Our target is ribosomal RNA large subunit methyltransferase H, from a Gemmatimonadota bacterium.

Here is its sequence: MKITAIVVGRASAPMKDAVLEYETRVGRYWKFKVIEVASGGERGAKAHADRTIAAEEALLMARLPERAQIVALTRTGRGMSSPDLAGYLQDHALHSTAEVCFVIGGAFGLGTGILDRADKQWSLSEATLPHEMARLVLAEQLYRAGTIVKNEPYHKKAAR

And here is the starting minibinder: GLSPAEKLERIIKKINEMADFMADHIEIKKKRSRKDAEELMEKAMELVKESLELSGLSEEEIKKQLEKIRKKFEKALS

Structure prediction before any mutation:
């Protein structure tokens, strides 16, 4: 089973190394790849936000796998504990799901087209996360789920 | 449902977990470039502050958490 993250924006300095460290760790447990799509812009007025969301949605929709479970990351989605996430991924693998695809929006969130296509909406945290932090948390959670599946220790420290 | 106190506790816990990850990377980056480690610390403080503010914490709690996390990053940079 493949796991894909489609993310608005790029991993860039200064956060890049931290993000890539966790994404590398995810690859130890899952067939994992990340697809970056262009940001439609930074924070601004609501009219700017709507155009930014629409541009980002077009790019995200073009990259969605045809035969995947789509999990949209939203503030209003349901939470999952680390064992819940591990069980979710194992259940899909057991039921011959070809791919699970996580989608992270930009600064203004995800548009209704992505939300309507999503098979699940997941809230990463009770904290409101800027989209750069959301990418890091997703990777950390997928790594943690992998350690639970394999009954291995979770390593907090960055690889040296 | 979570009570307001339980939600606050989970918010603080998650942000501190993320701060721990960033502090570890500050320490590693310092070994190669102090300037790059300082830039990472500044960005990390901005992200933590933004998350605390967007999560709806009081100004008093934000100030308390920022001071605690700043000390953590300064230790990593020292």
């Amino acid at each position: 089973m493949k796991i894909t993250a489609i993310v608005v924006g790029r991993a860039s300095a200064p956060m890049k190394d931290a993000v890539l460290e966790y994404e590398t760790r995810v690859g130890r447990y899952w067939k994992f790849k990340v697809i970056e799509v262009a940001s439609g812009g930074e924070r601004g007025a609501k009219a700017h936000a709507d155009r930014t969301i629409a541009a980002e949605e077009a790019l995200l929709m073009a990259r969605l796998p045809e035969r995947a479970q789509i999990v949209a990351l939203t503030r209003t989605g349901r939470g999952m504990s680390s064992p819940d996430l591990a069980g979710y991924l194992q259940d899909h693998a057991l039921h011959s799901t070809a791919e699970v695809c996580f989608v992270i929006g930009g600064a203004f969130g995800l548009g209704t087209g992505i939300l309507d296509r999503a098979d699940k909406q997941w809230s990463l945290s009770e904290a409101t996360l800027p989209h750069e932090m959301a990418r890091l948390v997703l990777a950390e959670q997928l790594y943690r789920a992998g350690t639970i599946v394999k009954n291995e220790p979770y390593h907090k420290k960055a690889a040296r | 449902g979570l009570s307001p106190a339980e939600k606050l506790e989970r918010i603080i816990k998650k942000i501190n977990e993320m701060a721990d990850f960033m502090a570890d990377h500050i320490e590693i980056k310092k070994k190669r470039s102090r300037k790059d480690a300082e830039e990472l610390m500044e960005k990390a403080m901005e992200l933590v502050k933004e998350s605390l503010e967007l999560s709806g914490l009081s100004e008093e709690e934000i100030k308390k958490q920022l001071e605690k996390i700043r000390k953590k990053f300064e230790k990593a940079l020292s």

Every structure and binding effect that follows is computed rather than measured, and could be mistaken.

We begin with K7E, in the binder's first helix, where the lysine just grazes target E126. The predicted outcome is a loss of binding, so the starting design remains the parent, our best so far. The glutamate finds no lasting partner, and binder L2 loses touch with E126, perhaps because the two acids repel.

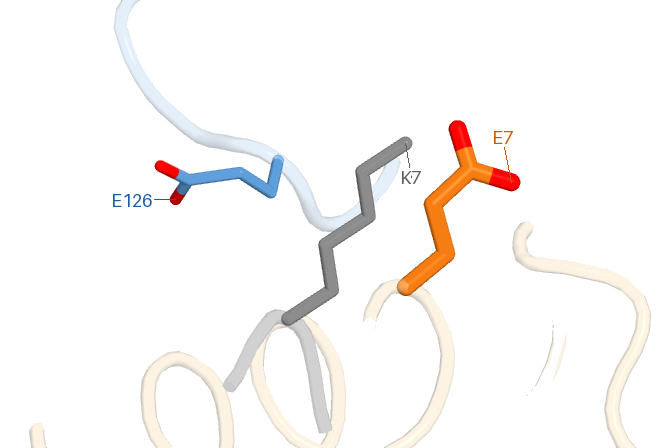
K7E beside target E126, with the old side chain gray, the new one orange and the target blue. Here and below, any dashes link polar atoms that lie close in one sampled model; the text goes by what most predictions agree on, which may be fewer bonds.

The next round pairs F21I with S55E. Binder F21, in the first helix, rests against target Y22 and E140, while S55, in the second, hydrogen-bonds to the backbone of target T128. Carrying both edits, the binder is predicted to be weaker than the parent. Those contacts survive, and both positions add others, but binder L2 and M18 slip off target E126 and L136, respectively. We cannot tell which edit is responsible.

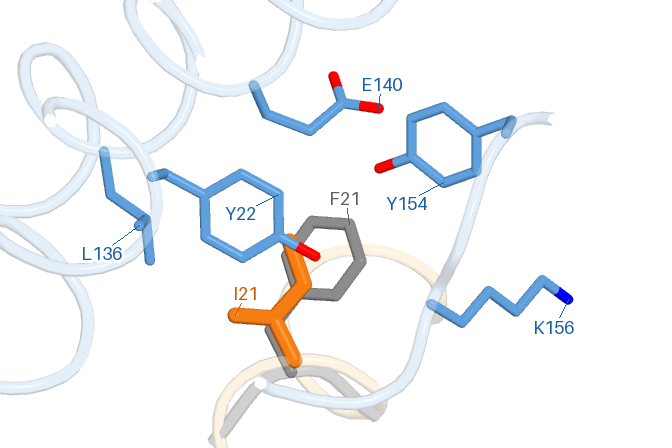
F21I among target Y22, L136 and E140.

Now take the same positions, with the same original partners, and make F21R and S55Y. This is likely a large setback. The binder can no longer be placed reliably on the target. A charge replacing the ring, or bulk replacing the small serine, could each be the cause.

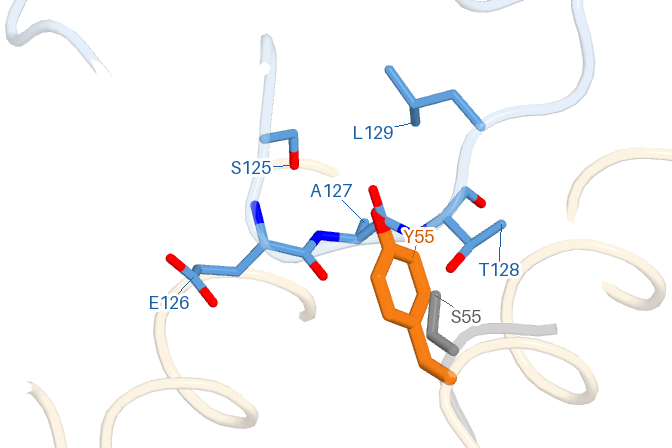
S55Y, laid onto the parent's pose, beside target residues S125 through L129.

Next come F21L and E50L. The binder's ring at 21 meets target Y22 and E140; its E50, in the second helix, touches target P130 and forms a salt bridge with target R43. Under these edits, predicted binding is essentially unaffected, and we keep the parent. The leucines retain only Y22 and P130, suggesting that the salt bridge is dispensable, unless the edits offset each other.

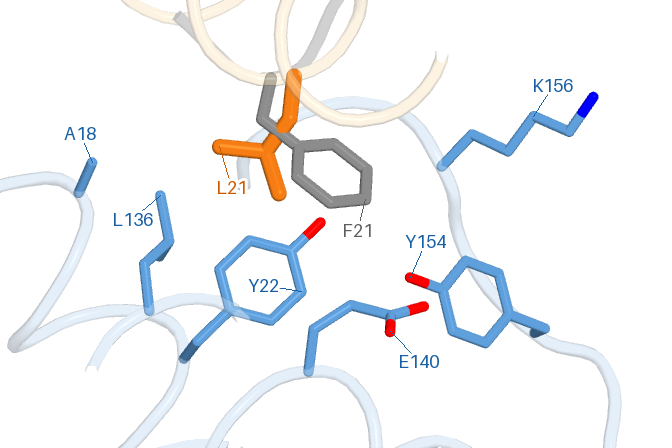
F21L near target Y22, L136 and E140.

L47Y changes a second-helix leucine nestled among target M15, P130, E132 and M133. The computed outcome is a large loss of binding. No dependable bound arrangement emerges, and I suspect tyrosine is too bulky or polar for this largely greasy spot.

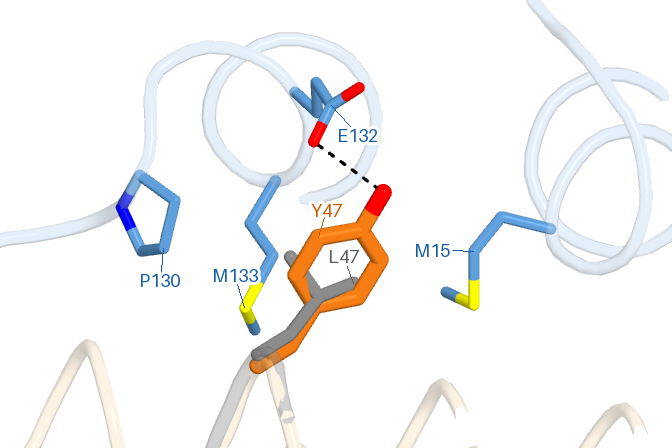
L47Y with target M15, P130, E132 and M133.

What about L47A, shrinking the leucine amid those same neighbors? With alanine, we expect a far weaker binder than the parent. Again its placement is uncertain. Alanine probably leaves a hollow, so the two rounds together suggest a site that needs a close hydrophobic fit.

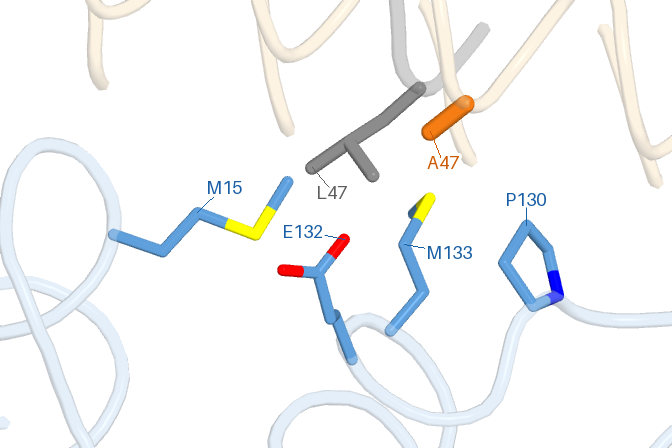
L47A with target M15, P130, E132 and M133.

F21H puts a more polar ring where phenylalanine meets target Y22 and E140. It is likely a wash, and the parent stays. Histidine lies against Y22 and hydrogen-bonds to it, which may compensate for losing E140.

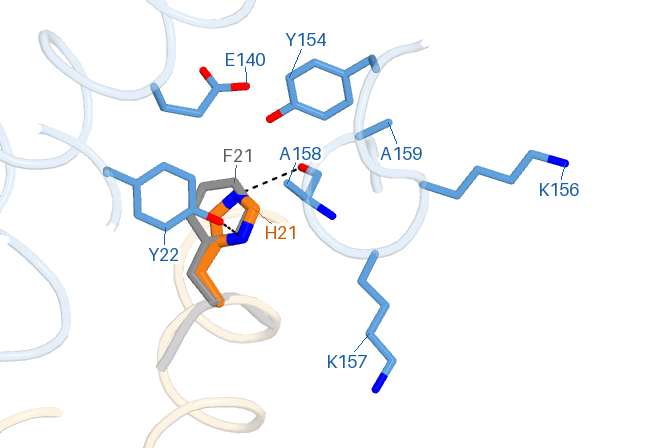
F21H near target Y22, E140 and Y154.

One turn along, H25K replaces a histidine touching target A18, E21 and A158. Under this edit, modelled binding is worse. Lysine makes a salt bridge with E21, but gives up the ring's packing and approaches the target's positive R25. Those costs plausibly outweigh the new ion pair.

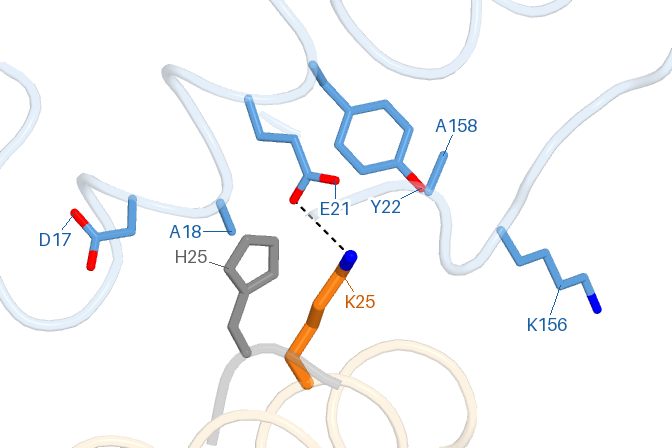
H25K with target A18, E21 and A158.

Further along the first helix, K29V replaces a lysine that forms a salt bridge with target D17. The predicted result is a loss of binding. Valine makes no consistent contact. Binder R32 takes over the pairing with D17, but that seems not to be enough.

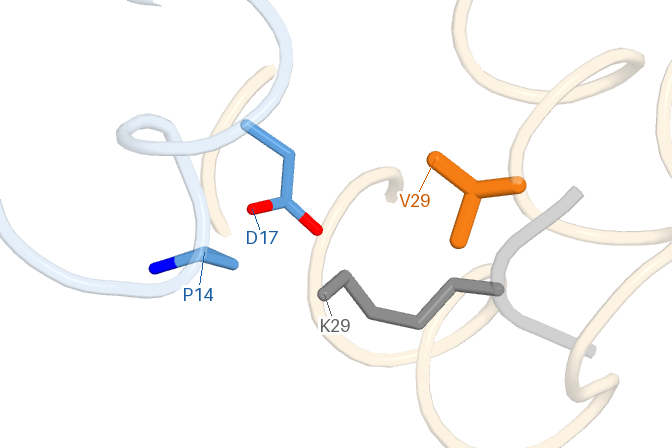
K29V near target P14 and D17.

L40F enlarges a second-helix leucine lying against target P14 and M15. Carrying it, the binder is predicted to be stronger, and this becomes our parent. Phenylalanine keeps both partners and also reaches target A18, while several first-helix contacts shift. The larger ring probably covers this hydrophobic patch more fully.

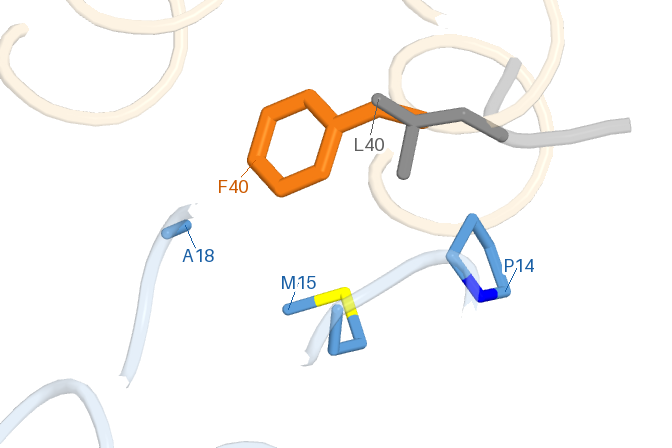
L40F with target P14, M15 and A18.

On that parent we try K14Y and S51M. Binder K14, in the first helix, brushes target S125 and E126; S51, in the second, touches target P130 and hydrogen-bonds to the backbone of target T128. The pair is likely a major setback. We get no trustworthy picture of the complex. Methionine cannot replace serine's hydroxyl and may crowd the target's loop, though the tyrosine could also be to blame.

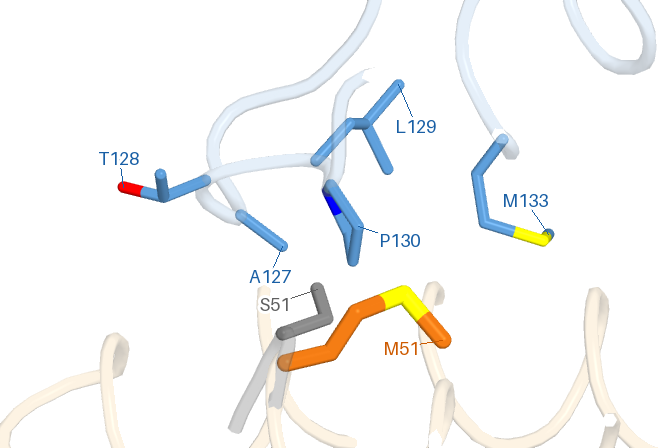
S51M beside target T128, P130 and M133.

R32E reverses the charge of a first-helix arginine that has no stable target contact in this parent. Under R32E, predicted binding is better, so it joins L40F in the parent. The glutamate has no stable partner either, and contacts don't explain the gain. Longer-range attraction to the target's positively charged tail is one possibility.

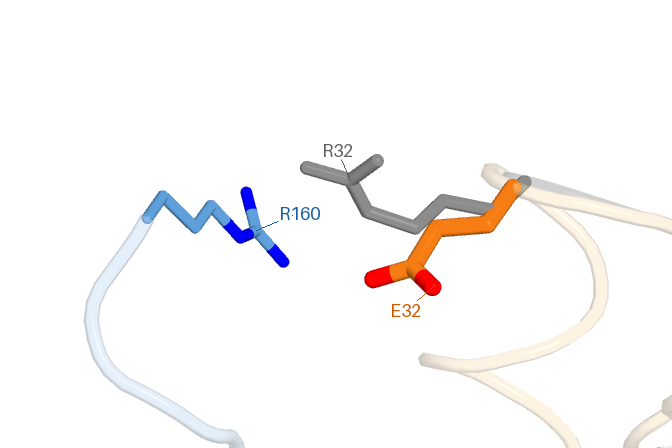
R32E with target R160.

Now we combine F40V and K43H in the second helix. Both old residues touch target P14 and M15; F40 also reaches target A18, and K43 forms a salt bridge with target E132. The predicted outcome is a large loss of binding. Valine holds only P14, while histidine keeps its neighbors but trades the salt bridge for a hydrogen bond. Reduced hydrophobic coverage and the missing charge pair could both matter.

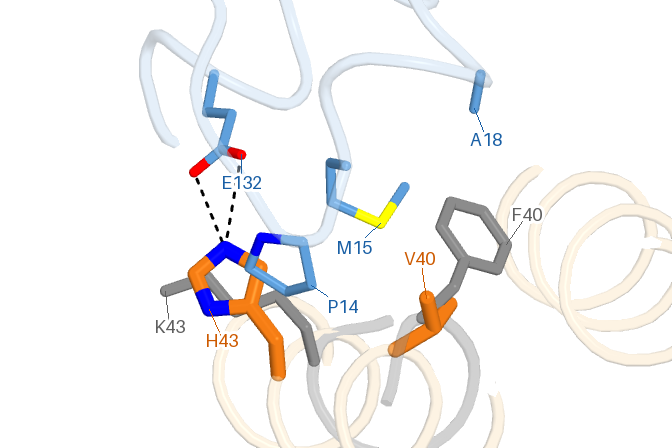
K43H and F40V with target P14, M15, A18 and E132.

K43F changes just that lysine, with its contacts to target P14, M15 and E132. With this edit, the binder is expected to be far weaker than the parent. Its position on the target is unresolved. Lysine probably suits the site by offering both a greasy stem and a charged tip, and phenylalanine lacks the charge.

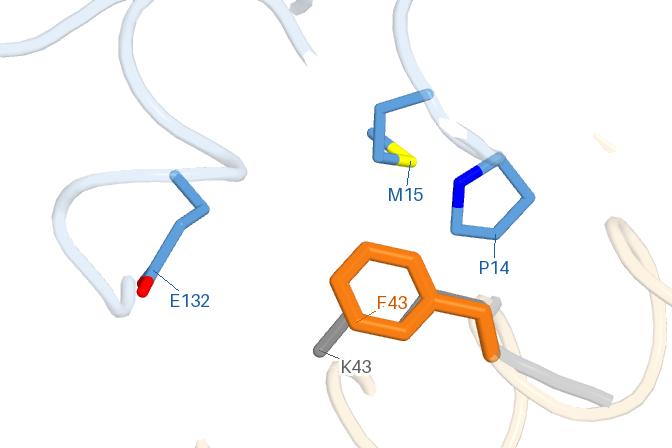
K43F with target P14, M15 and E132.

Back in the first helix, we make K7Y and K29F. Binder K7 currently has no regular partner, while K29 lies against target D17 in a salt bridge. Together they are likely a severe setback. Tyrosine only skims target E126, and phenylalanine touches target D17 and A18 without pairing charges. That echoes K29V, although this round doesn't isolate either edit.

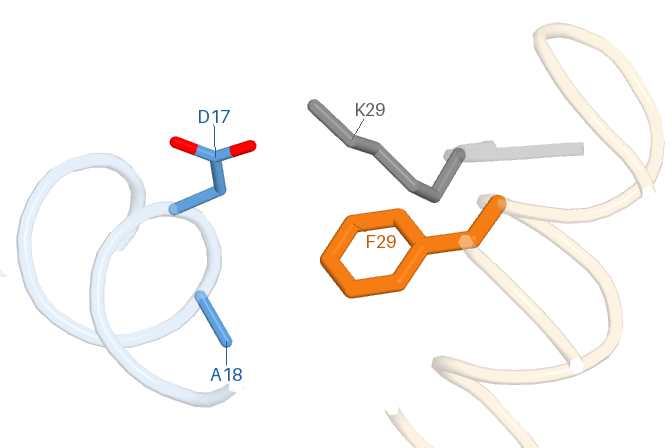
K29F beside target D17 and A18.

In the same helix, we try M18V with H25Y. Binder M18 contacts target L129, M133 and V137, and H25 now contacts target D17 and A18. Under these edits, computed binding is better, and both are kept. Valine retains only V137. Tyrosine keeps both of histidine's partners, adds target E21 and hydrogen-bonds to the A18 backbone. That may be the source of the gain, but neither edit is tested alone.

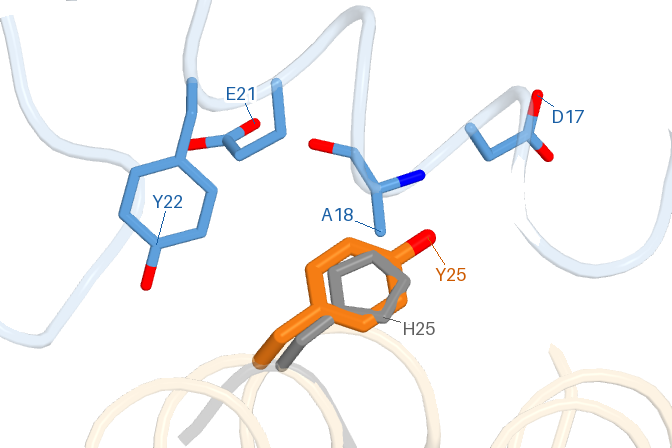
H25Y with target D17, A18, E21 and Y22.

The best design overall therefore carries M18V, H25Y, R32E and L40F, and is predicted to bind far better than the start.

Here is its sequence: GLSPAEKLERIIKKINEVADFMADYIEIKKKESRKDAEEFMEKAMELVKESLELSGLSEEEIKKQLEKIRKKFEKALS

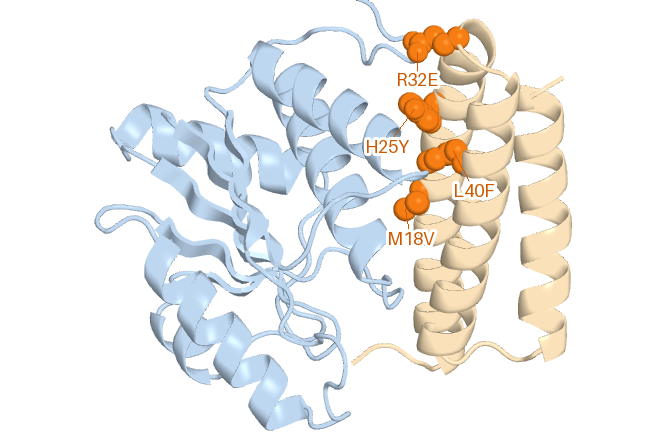
The whole final complex, with the target pale blue, the binder pale orange and side chains that differ from the start as orange spheres.

So what does this target want? On the binder's second helix, the predictions favor well-fitted hydrophobic side chains around target M15: phenylalanine at 40 and leucine at 47. They favor lysines at 43 and 29, paired with target E132 and D17, respectively. Small serines at 51 and 55 appear to suit the backbone of target T128, though that evidence comes from paired edits.

On the first helix, they favor tyrosine at 25 together with valine at 18, and glutamate over arginine at 32. Position 21, against target Y22, accepts phenylalanine or histidine, and apparently leucine. What they suggest avoiding is a much larger or smaller residue at 47, an acid at 7, a lysine at 25, and trading either salt-bridging lysine for a hydrophobic side chain.